Side-chain swaps in a nanobody directed at a bacterial four helix bundle protein

The target was a bacterial four helix bundle protein with the sequence: MKNELSDRLLKLAVEIIIYLRTIKNSEESKIIKYQLIKSATSSGANYEEAQGAPSKTDFSNKVRIALKEMRESNYWLKVIKEAKIDNQPILEKLLNESEELKRILGKIASKTRKGS

The starting binder was a nanobody (VHH) with the sequence: QWQLVESGGGLVQAGGSLRLSCTASGFTFSKLLMGWYRQTAGNEREWVAVIRSLGRTVYADSVEGRFTISRDNAKNTVYLQMNSLKPEDTAVYYCAALDSNDETETYELYWGQGTPVTVSS

In silico complex, binder last:
Amino acid sequence: MKNELSDRLLKLAVEIIIYLRTIKNSEESKIIKYQLIKSATSSGANYEEAQGAPSKTDFSNKVRIALKEMRESNYWLKVIKEAKIDNQPILEKLLNESEELKRILGKIASKTRKGS
Amino acid sequence: QWQLVESGGGLVQAGGSLRLSCTASGFTFSKLLMGWYRQTAGNEREWVAVIRSLGRTVYADSVEGRFTISRDNAKNTVYLQMNSLKPEDTAVYYCAALDSNDETETYELYWGQGTPVTVSS
Repeated sequence: MKNELSDRLLKLAVEIIIYLRTIKNSEESKIIKYQLIKSATSSGANYEEAQGAPSKTDFSNKVRIALKEMRESNYWLKVIKEAKIDNQPILEKLLNESEELKRILGKIASKTRKGS
Repeated sequence: QWQLVESGGGLVQAGGSLRLSCTASGFTFSKLLMGWYRQTAGNEREWVAVIRSLGRTVYADSVEGRFTISRDNAKNTVYLQMNSLKPEDTAVYYCAALDSNDETETYELYWGQGTPVTVSS
């Protein structure tokens, strides 16, 4: 009973948590770490709650929240790169995965918009 | 004061099984993201299996189908059932817990001391 998207979302959150431990703490990196961990874990949590949603409307709302949180996760990863906080190869892997998951969630959210 | 205490490691022949346990204290256990990680000599620590507070699990590709993570919130304990063990599973296995607090905007990943597992051919 494998839910591939739910698994990918959780795996990404775990890999982000491990990655962020390799980044030195500073005033700005502490803020980024907290926000990124929060958004990455929340994206997966909301998508998983969508699987048990009692209505199409509730499902759609939970997926849209998951999408919003993944967009935010992707944004904070870009901030790490663009602000030159880190340039390890793992950062590119995380950027690519978050971008793909953002796109997948976007497709699901689009399909579930009010009976469309 | 928090604690994460692993147990259940040891020496086992290839094809055998072991069950690891990790008992947590000093946390609101039912809300934690729990996981098992492992480390071989000279290598970085790698994640093995993770379980969310509501029970969803994910596994590293190398162990999927052979290992099962579970949790017992009444006992503040997470388990790793390891079946069909292979020599490449030889490592020190660490319990990990993610605890975060939105009010203080803090997070921390906590580690146990590790329990060694050796799989002989």

The site was almost entirely helical. With each chain numbered sequentially, the binder's framework residues Tyr37, Trp47 and Trp111 covered target Lys11, Val14, Ile18 and Arg21, and its Asp61 formed a salt bridge with that lysine. The binder's CDR2 loop met target Leu10, Val14 and the acidic Asp7 and Glu48, while CDR3 lay across target Ile17, Arg21, Tyr34 and Ile37. All structures and outcomes here were computed, and binding was never measured. Each variant was made from, and compared with, the best design so far, called the current lead.

The swap p.Tyr107Arg in CDR3 was expected to reduce affinity sharply. The tyrosine had rested against target Tyr34 and Ile37, and with arginine the binder could not be placed reliably. A flexible, charged chain was probably a poor substitute for a ring on this aromatic and aliphatic surface.

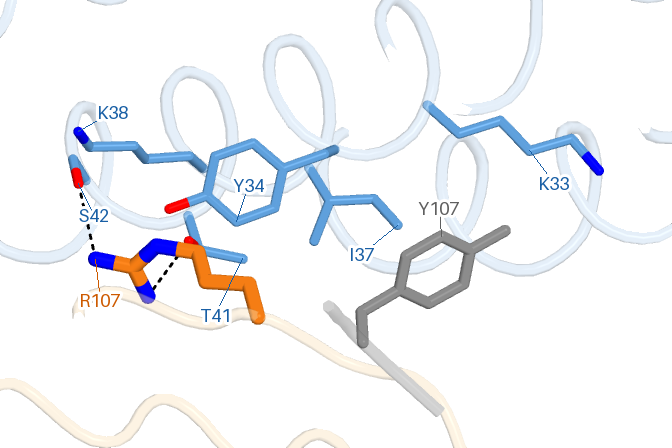
The swap p.Tyr107Arg near target Tyr34 and Ile37, with the old side chain gray, the new one orange and target residues blue. Each close-up shows one of several predicted models, with close polar atoms joined by dashes; only those that persist from model to model count as bonds in the text.

Elsewhere in CDR3, p.Asp102Glu was expected to leave affinity essentially unchanged and was not retained. Aspartate had hydrogen-bonded to target Tyr34, whereas the longer glutamate found no lasting partner. That bond therefore seemed to contribute little in this background.

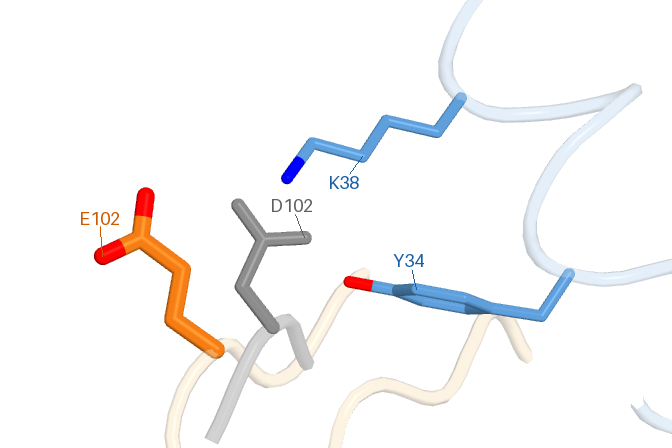
The swap p.Asp102Glu beside target Tyr34 and Lys38.

A variant combining p.Arg56Tyr, p.Glu108Met and p.Leu109Ile was expected to be a much weaker binder. Arg56 in CDR2 had formed salt bridges with target Asp7 and Glu48; in CDR3, Leu109 had touched target Arg21 and Glu108 had no stable contact. The new pose was uncertain. Removing a positive charge from between acidic residues was a plausible, though unisolated, cause.

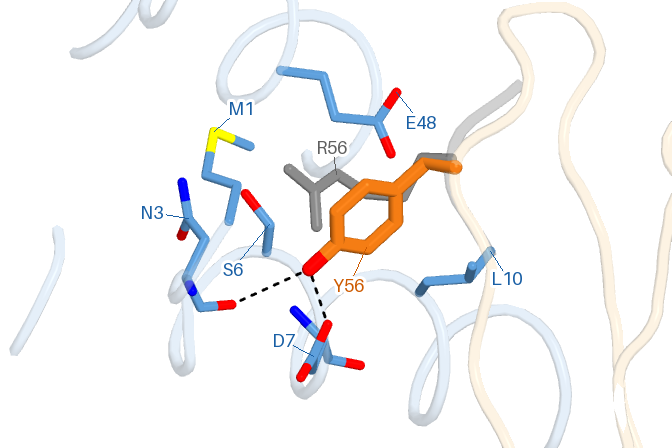
The swap p.Arg56Tyr among target Ser6, Asp7, Leu10 and Glu48.

Together, p.Tyr59Trp, p.Leu98Glu and p.Glu105Asp were expected to reduce affinity. Binder Tyr59 had only grazed target Lys11, while Leu98 and Glu105 in CDR3 had met target Ile17 and Tyr34, respectively. No dependable arrangement emerged, perhaps because a carboxylate at position 98 would have to shed water against a nonpolar surface.

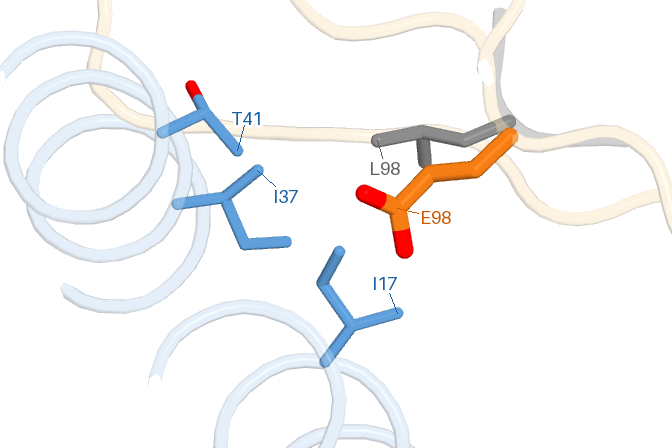
The swap p.Leu98Glu, superimposed on the earlier pose, with target Ile17, Ile37 and Thr41.

On its own, p.Tyr107Leu was expected to give a weaker binder. The ring's contacts with target Tyr34 and Ile37 gave way to a poorly defined complex. Since leucine is hydrophobic, the position appeared to need more than nonpolar character, possibly the reach and flat face of tyrosine.

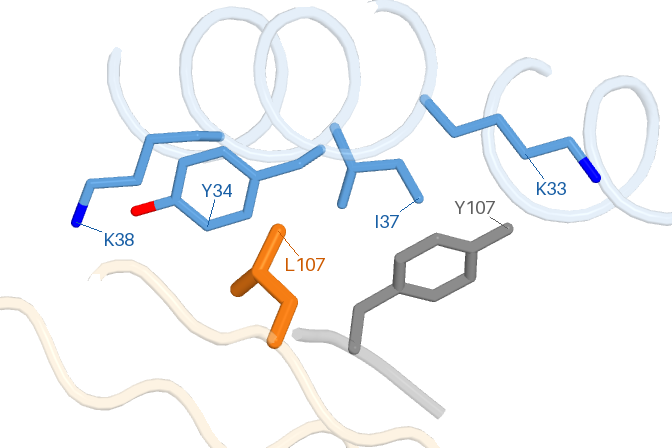
The swap p.Tyr107Leu with target Lys33, Tyr34, Ile37 and Lys38.

The combination of p.Arg52Tyr, p.Asn101Asp and p.Tyr107Thr was expected to reduce affinity. Arg52 in CDR2 had lain against target Leu10 and Ala45 and paired with Glu48, while binder Asn101 had just brushed target Tyr34. The variant's position was unresolved, and losing the ring at binder position 107 might alone have accounted for the decline.

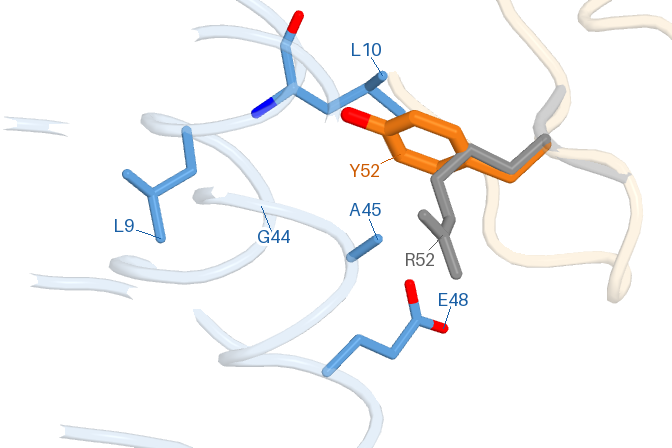
The swap p.Arg52Tyr, overlaid on the earlier pose, near target Leu10, Ala45 and Glu48.

With p.Val50Leu, p.Tyr59His and p.Tyr107Ile, the nanobody was expected to be a far weaker binder. Val50 in CDR2 had sat against target Val14, and binder Tyr59 had been peripheral. Leucine may have crowded that valine while isoleucine failed to replace the ring against target Tyr34, but no trustworthy pose was available to show either effect.

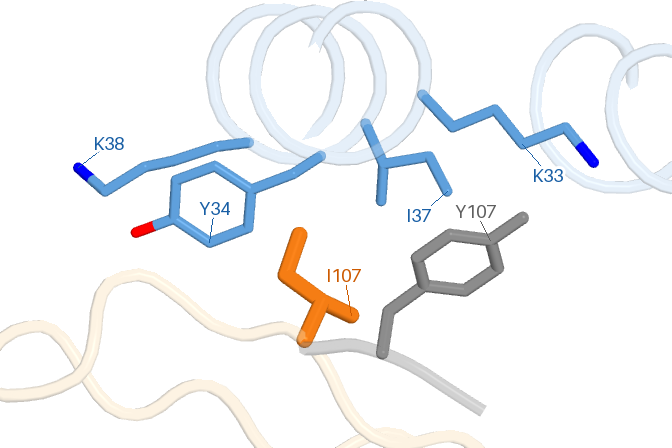
The swap p.Tyr107Ile beside target Tyr34 and Ile37.

The single swap p.Arg52Val was expected to reduce affinity. It removed the salt bridge to target Glu48 and left the binding geometry in doubt. Valine might suit the neighbouring target Leu10, but it offers a carboxylate no hydrogen bond, which may have been the cost.

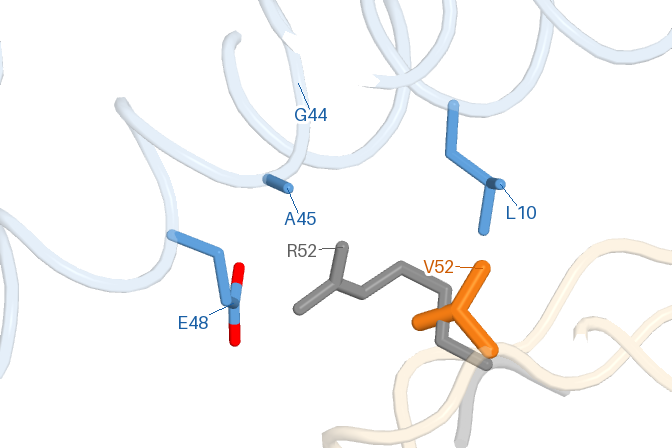
The swap p.Arg52Val with target Leu10, Gly44, Ala45 and Glu48.

The variant carrying p.Val58Tyr, p.Tyr59Asp and p.Glu105Tyr was expected to be a weaker binder. Val58 in CDR2 had nestled among target Asp7, Leu10 and Lys11, and binder Glu105 had adjoined target Tyr34. The new contacts could not be assigned. Tyrosine may have been too large for the valine's niche, although the other swaps could also have contributed.

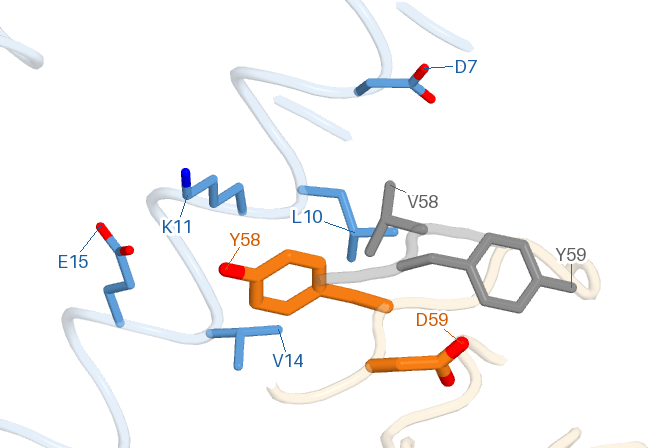
The swaps p.Val58Tyr and p.Tyr59Asp near target Asp7, Leu10 and Lys11.

Introducing p.Arg52His, p.Thr106Phe and p.Tyr107Leu was expected to reduce affinity. Binder Thr106 had made only glancing contact with target Tyr34, whereas the other swaps replaced partners of target Glu48 and Ile37. The complex was not reliably modelled. Because p.Tyr107Leu was unfavorable alone, little could be concluded about histidine or phenylalanine.

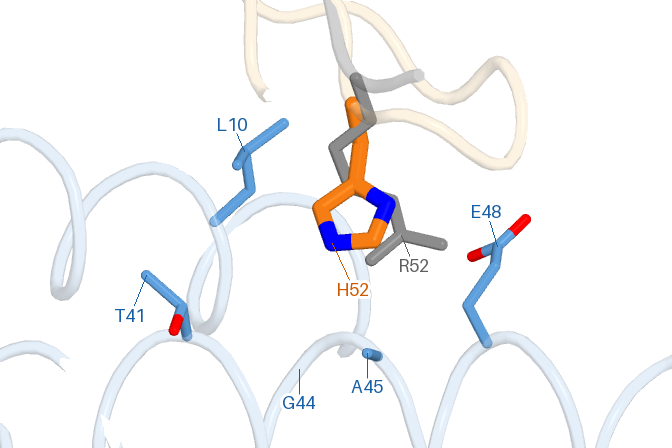
The swap p.Arg52His near target Leu10, Thr41, Ala45 and Glu48.

Pairing p.Leu98Tyr with p.Asp102Phe was expected to reduce affinity greatly. These CDR3 positions had supplied a nonpolar contact with target Ile17 and a hydrogen bond to target Tyr34, and no clear pose survived the change. As that bond had seemed dispensable, the bulk of the new rings was a likelier explanation.

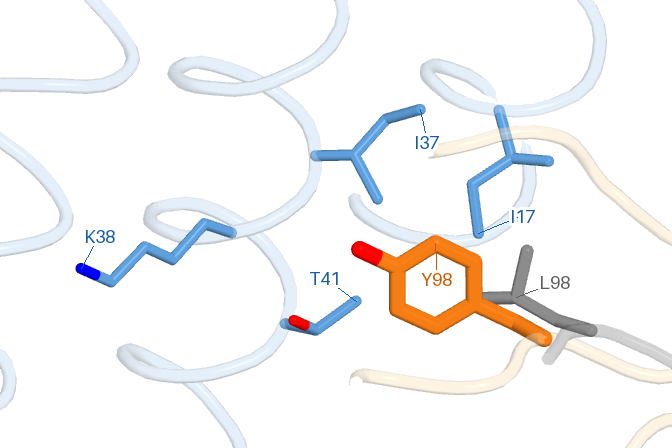
The swap p.Leu98Tyr with target Ile17, Ile37, Lys38 and Thr41.

In CDR1, p.Leu33Ala was expected to produce a much weaker binder. The leucine had only skimmed target Leu10 and Ile17, yet the alanine variant had no settled placement. Direct contacts did not explain so large an effect; leucine may instead have supported the neighbouring binder loops.

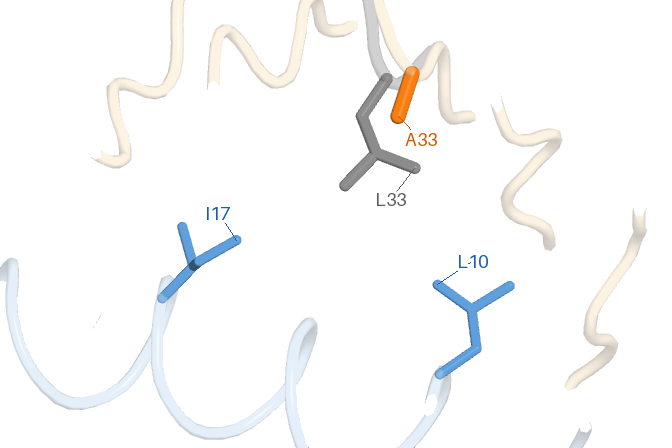
The swap p.Leu33Ala, set onto the earlier pose, with target Leu10 and Ile17.

The swaps p.Arg56Tyr, p.Val58His and p.Tyr107Glu were expected to reduce affinity severely. They removed the salt bridges to target Asp7 and Glu48, put a polar ring where valine had met target Leu10, and placed a charge where tyrosine had covered target Ile37. Any of these could have mattered, and the resulting pose was too uncertain to distinguish them.

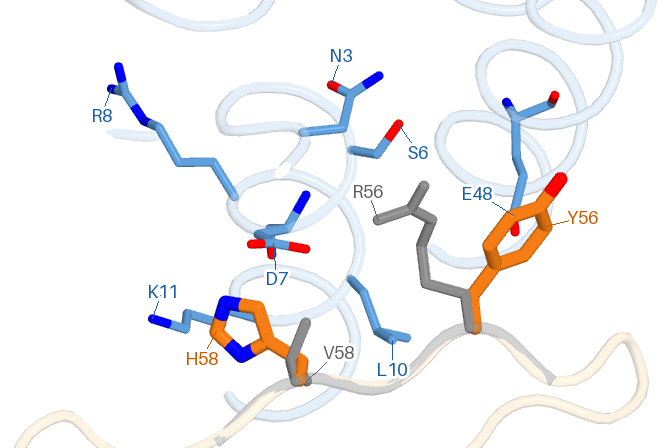
The swaps p.Arg56Tyr and p.Val58His, superimposed on the earlier pose, near target Asp7, Leu10, Lys11 and Glu48.

The single swap p.Arg52Ser was expected to enhance affinity, and this variant became the current lead. Serine kept the contact with target Leu10, gave up Ala45, and replaced the salt bridge to Glu48 with a hydrogen bond. Set beside arginine and valine, this suggested that the position favored a compact side chain that could still offer the glutamate a polar partner.

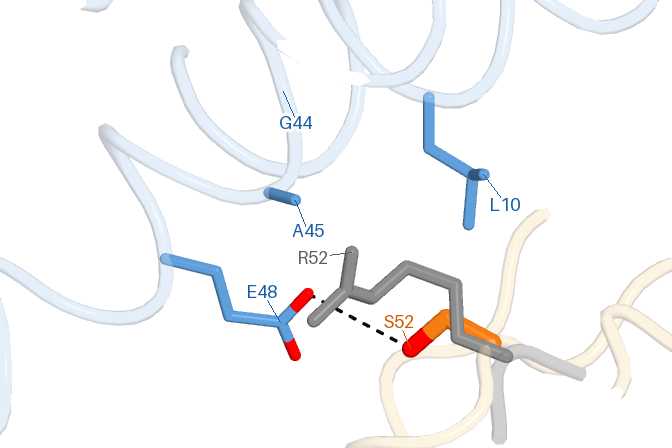
The swap p.Arg52Ser with target Leu10, Gly44, Ala45 and Glu48.

In that background, p.Arg56His was expected to have little effect on affinity and was not carried forward. Like arginine, histidine lay against target Ser6, Leu10 and Glu48, but it traded the salt bridges for hydrogen bonds to the side chain and backbone of target Asp7. Binder Ser52 also lost touch with target Leu10. Hydrogen bonding could apparently stand in for charge pairing here.

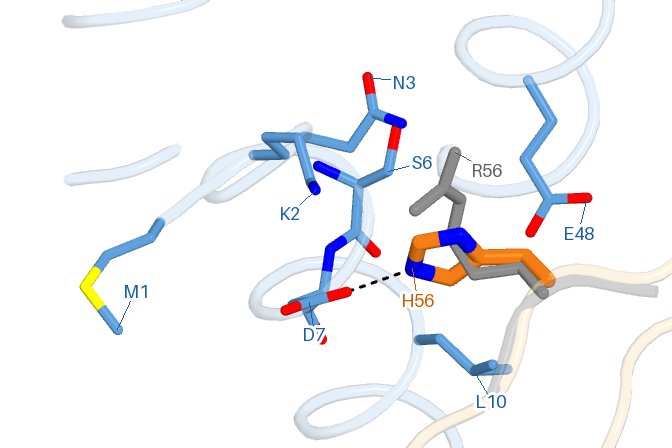
The swap p.Arg56His among target Ser6, Asp7, Leu10 and Glu48.

A variant with p.Arg56Leu and p.Thr106Asp was expected to be a far weaker binder. It could not be positioned with any certainty. Unlike arginine or histidine, a leucine side chain has no polar group for target Asp7 and Glu48, which was the more obvious liability, though a new charge at binder position 106, on the fringe of target Tyr34, could not be excluded.

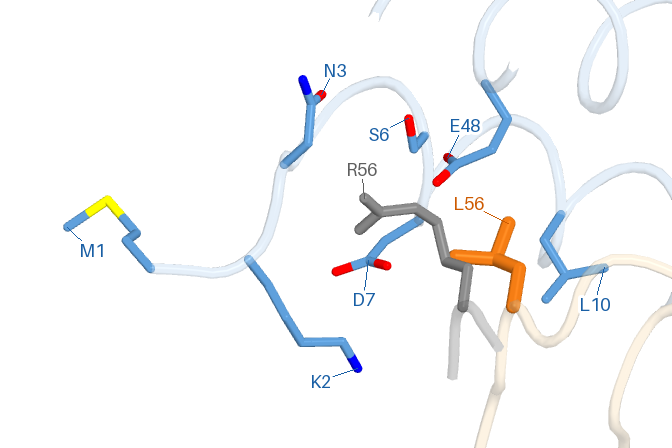
The swap p.Arg56Leu near target Ser6, Asp7, Leu10 and Glu48.

Together, p.Thr57Ser and p.Glu105Pro were expected to enhance affinity, and both entered the current lead. In CDR2, threonine had lightly touched target Asp7 and Leu10, and serine grazed only Asp7. Proline made less contact with target Tyr34 than glutamate had. Binder Ser52 and Leu98 lost their contacts with target Leu10 and Ile17, respectively, and binder Arg45 approached the like-charged target Arg21. These contacts did not explain the improvement.

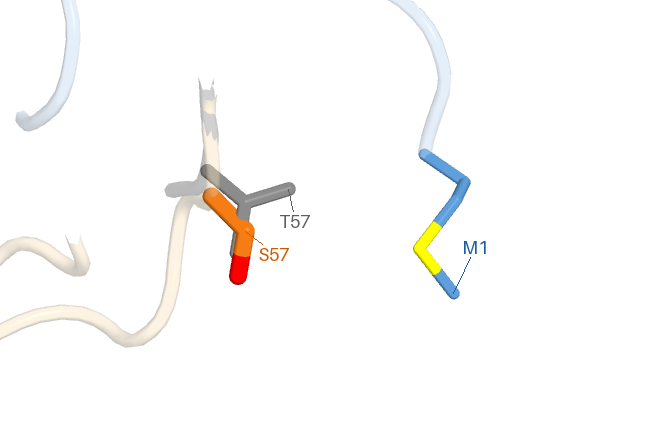
The swap p.Thr57Ser with target Met1.

With p.Tyr59Phe, p.Ser100Ile and p.Pro105Glu, the nanobody was expected to be a much stronger binder, and it became the current lead. Ser100 in CDR3 had lacked a stable partner, whereas isoleucine settled against target Ile37 and Thr41. The restored binder Glu105 again leaned on target Tyr34, and Phe59, like the tyrosine before it, scarcely reached target Lys11.

Binder Ser52 and Leu98 recovered their lost contacts, binder Asp102 regained its hydrogen bond to target Tyr34, and the two arginines moved apart, although binder Tyr107 lost a contact with target Lys38. Added hydrophobic burial at position 100 was a reasonable explanation, but no variant separated it from the accompanying swaps.

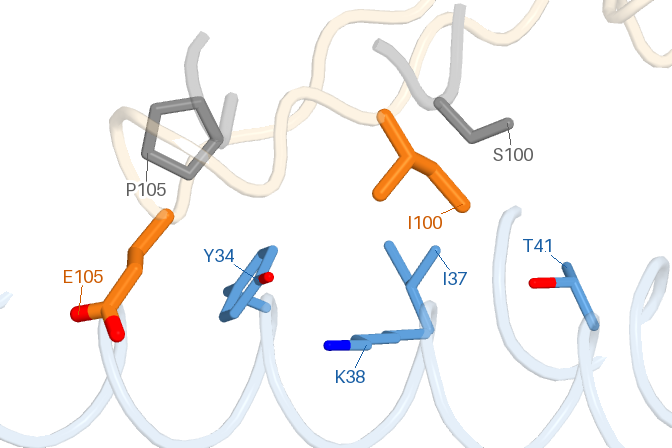
The swaps p.Ser100Ile and p.Pro105Glu, with the old binder overlaid on the new pose, near target Tyr34, Ile37, Lys38 and Thr41.

The combination of p.Leu54Arg, p.Val58Trp and p.Glu105Val was expected to reduce affinity sharply and was not retained. Leu54 in CDR2 had lain along target Glu48 and Glu49, and binder Glu105 against target Tyr34. Arginine might have complemented those acids, but tryptophan was perhaps too bulky for the space among target Asp7, Leu10 and Lys11. Without a dependable pose, the cause remained open.

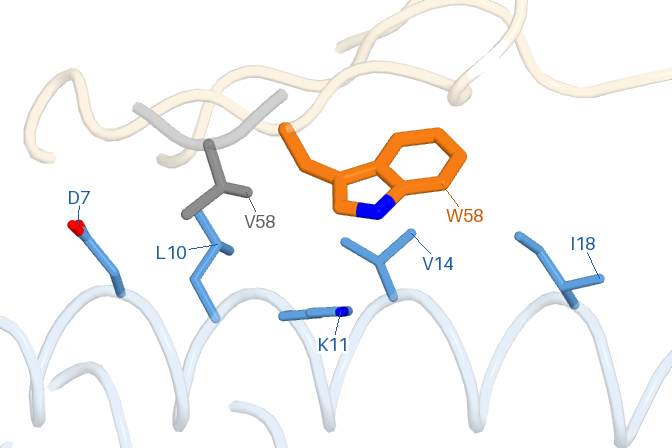
The swap p.Val58Trp with target Asp7, Leu10, Lys11 and Val14.

The best design overall carried p.Arg52Ser, p.Thr57Ser, p.Tyr59Phe and p.Ser100Ile, with position 105 back at its original glutamate. It had a confidently modelled interface and was expected to be a far stronger binder than the starting nanobody.

Its sequence was: QWQLVESGGGLVQAGGSLRLSCTASGFTFSKLLMGWYRQTAGNEREWVAVISSLGRSVFADSVEGRFTISRDNAKNTVYLQMNSLKPEDTAVYYCAALDINDETETYELYWGQGTPVTVSS

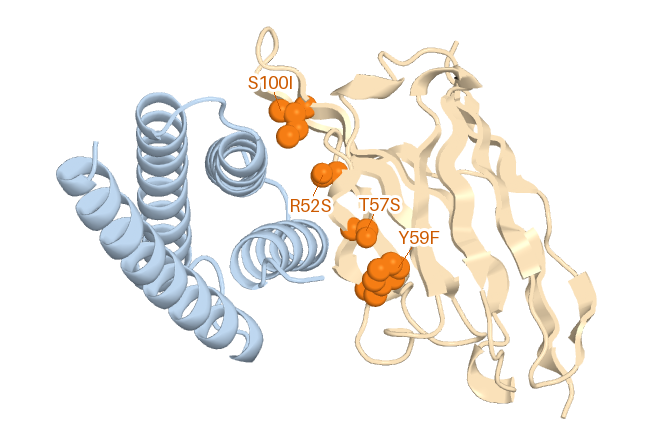
The whole final complex, with the target pale blue, the binder pale orange and side chains that differ from the start as orange spheres.

Overall, the predictions favored close nonpolar coverage of the target helices, with polar partners for the surrounding charges. Binder Tyr37, Trp47 and Val50 covered target Val14 and Ile18, while binder Trp111 and Asp61 engaged target Arg21 and Lys11, respectively. In CDR3, the preferred arrangement was tyrosine at 107 against target Lys33, Tyr34 and Ile37, with aliphatic residues at 98 and 100 over target Ile17, Ile37 and Thr41. Binder Asp102 added polar links to target Tyr34 and Lys38. In CDR2, the predictions favored a small hydrogen-bonding residue at 52 for target Glu48, arginine or histidine at 56 for target Asp7, and a compact valine at 58.

Single swaps argued against replacing binder Tyr107 with leucine or arginine, putting valine at 52, or trimming binder Leu33 to alanine despite its slight contact. Less certainly, because the evidence came from combined swaps, the predictions also disfavored rings at 58, leucine or tyrosine at 56, and an acidic or aromatic side chain at 98.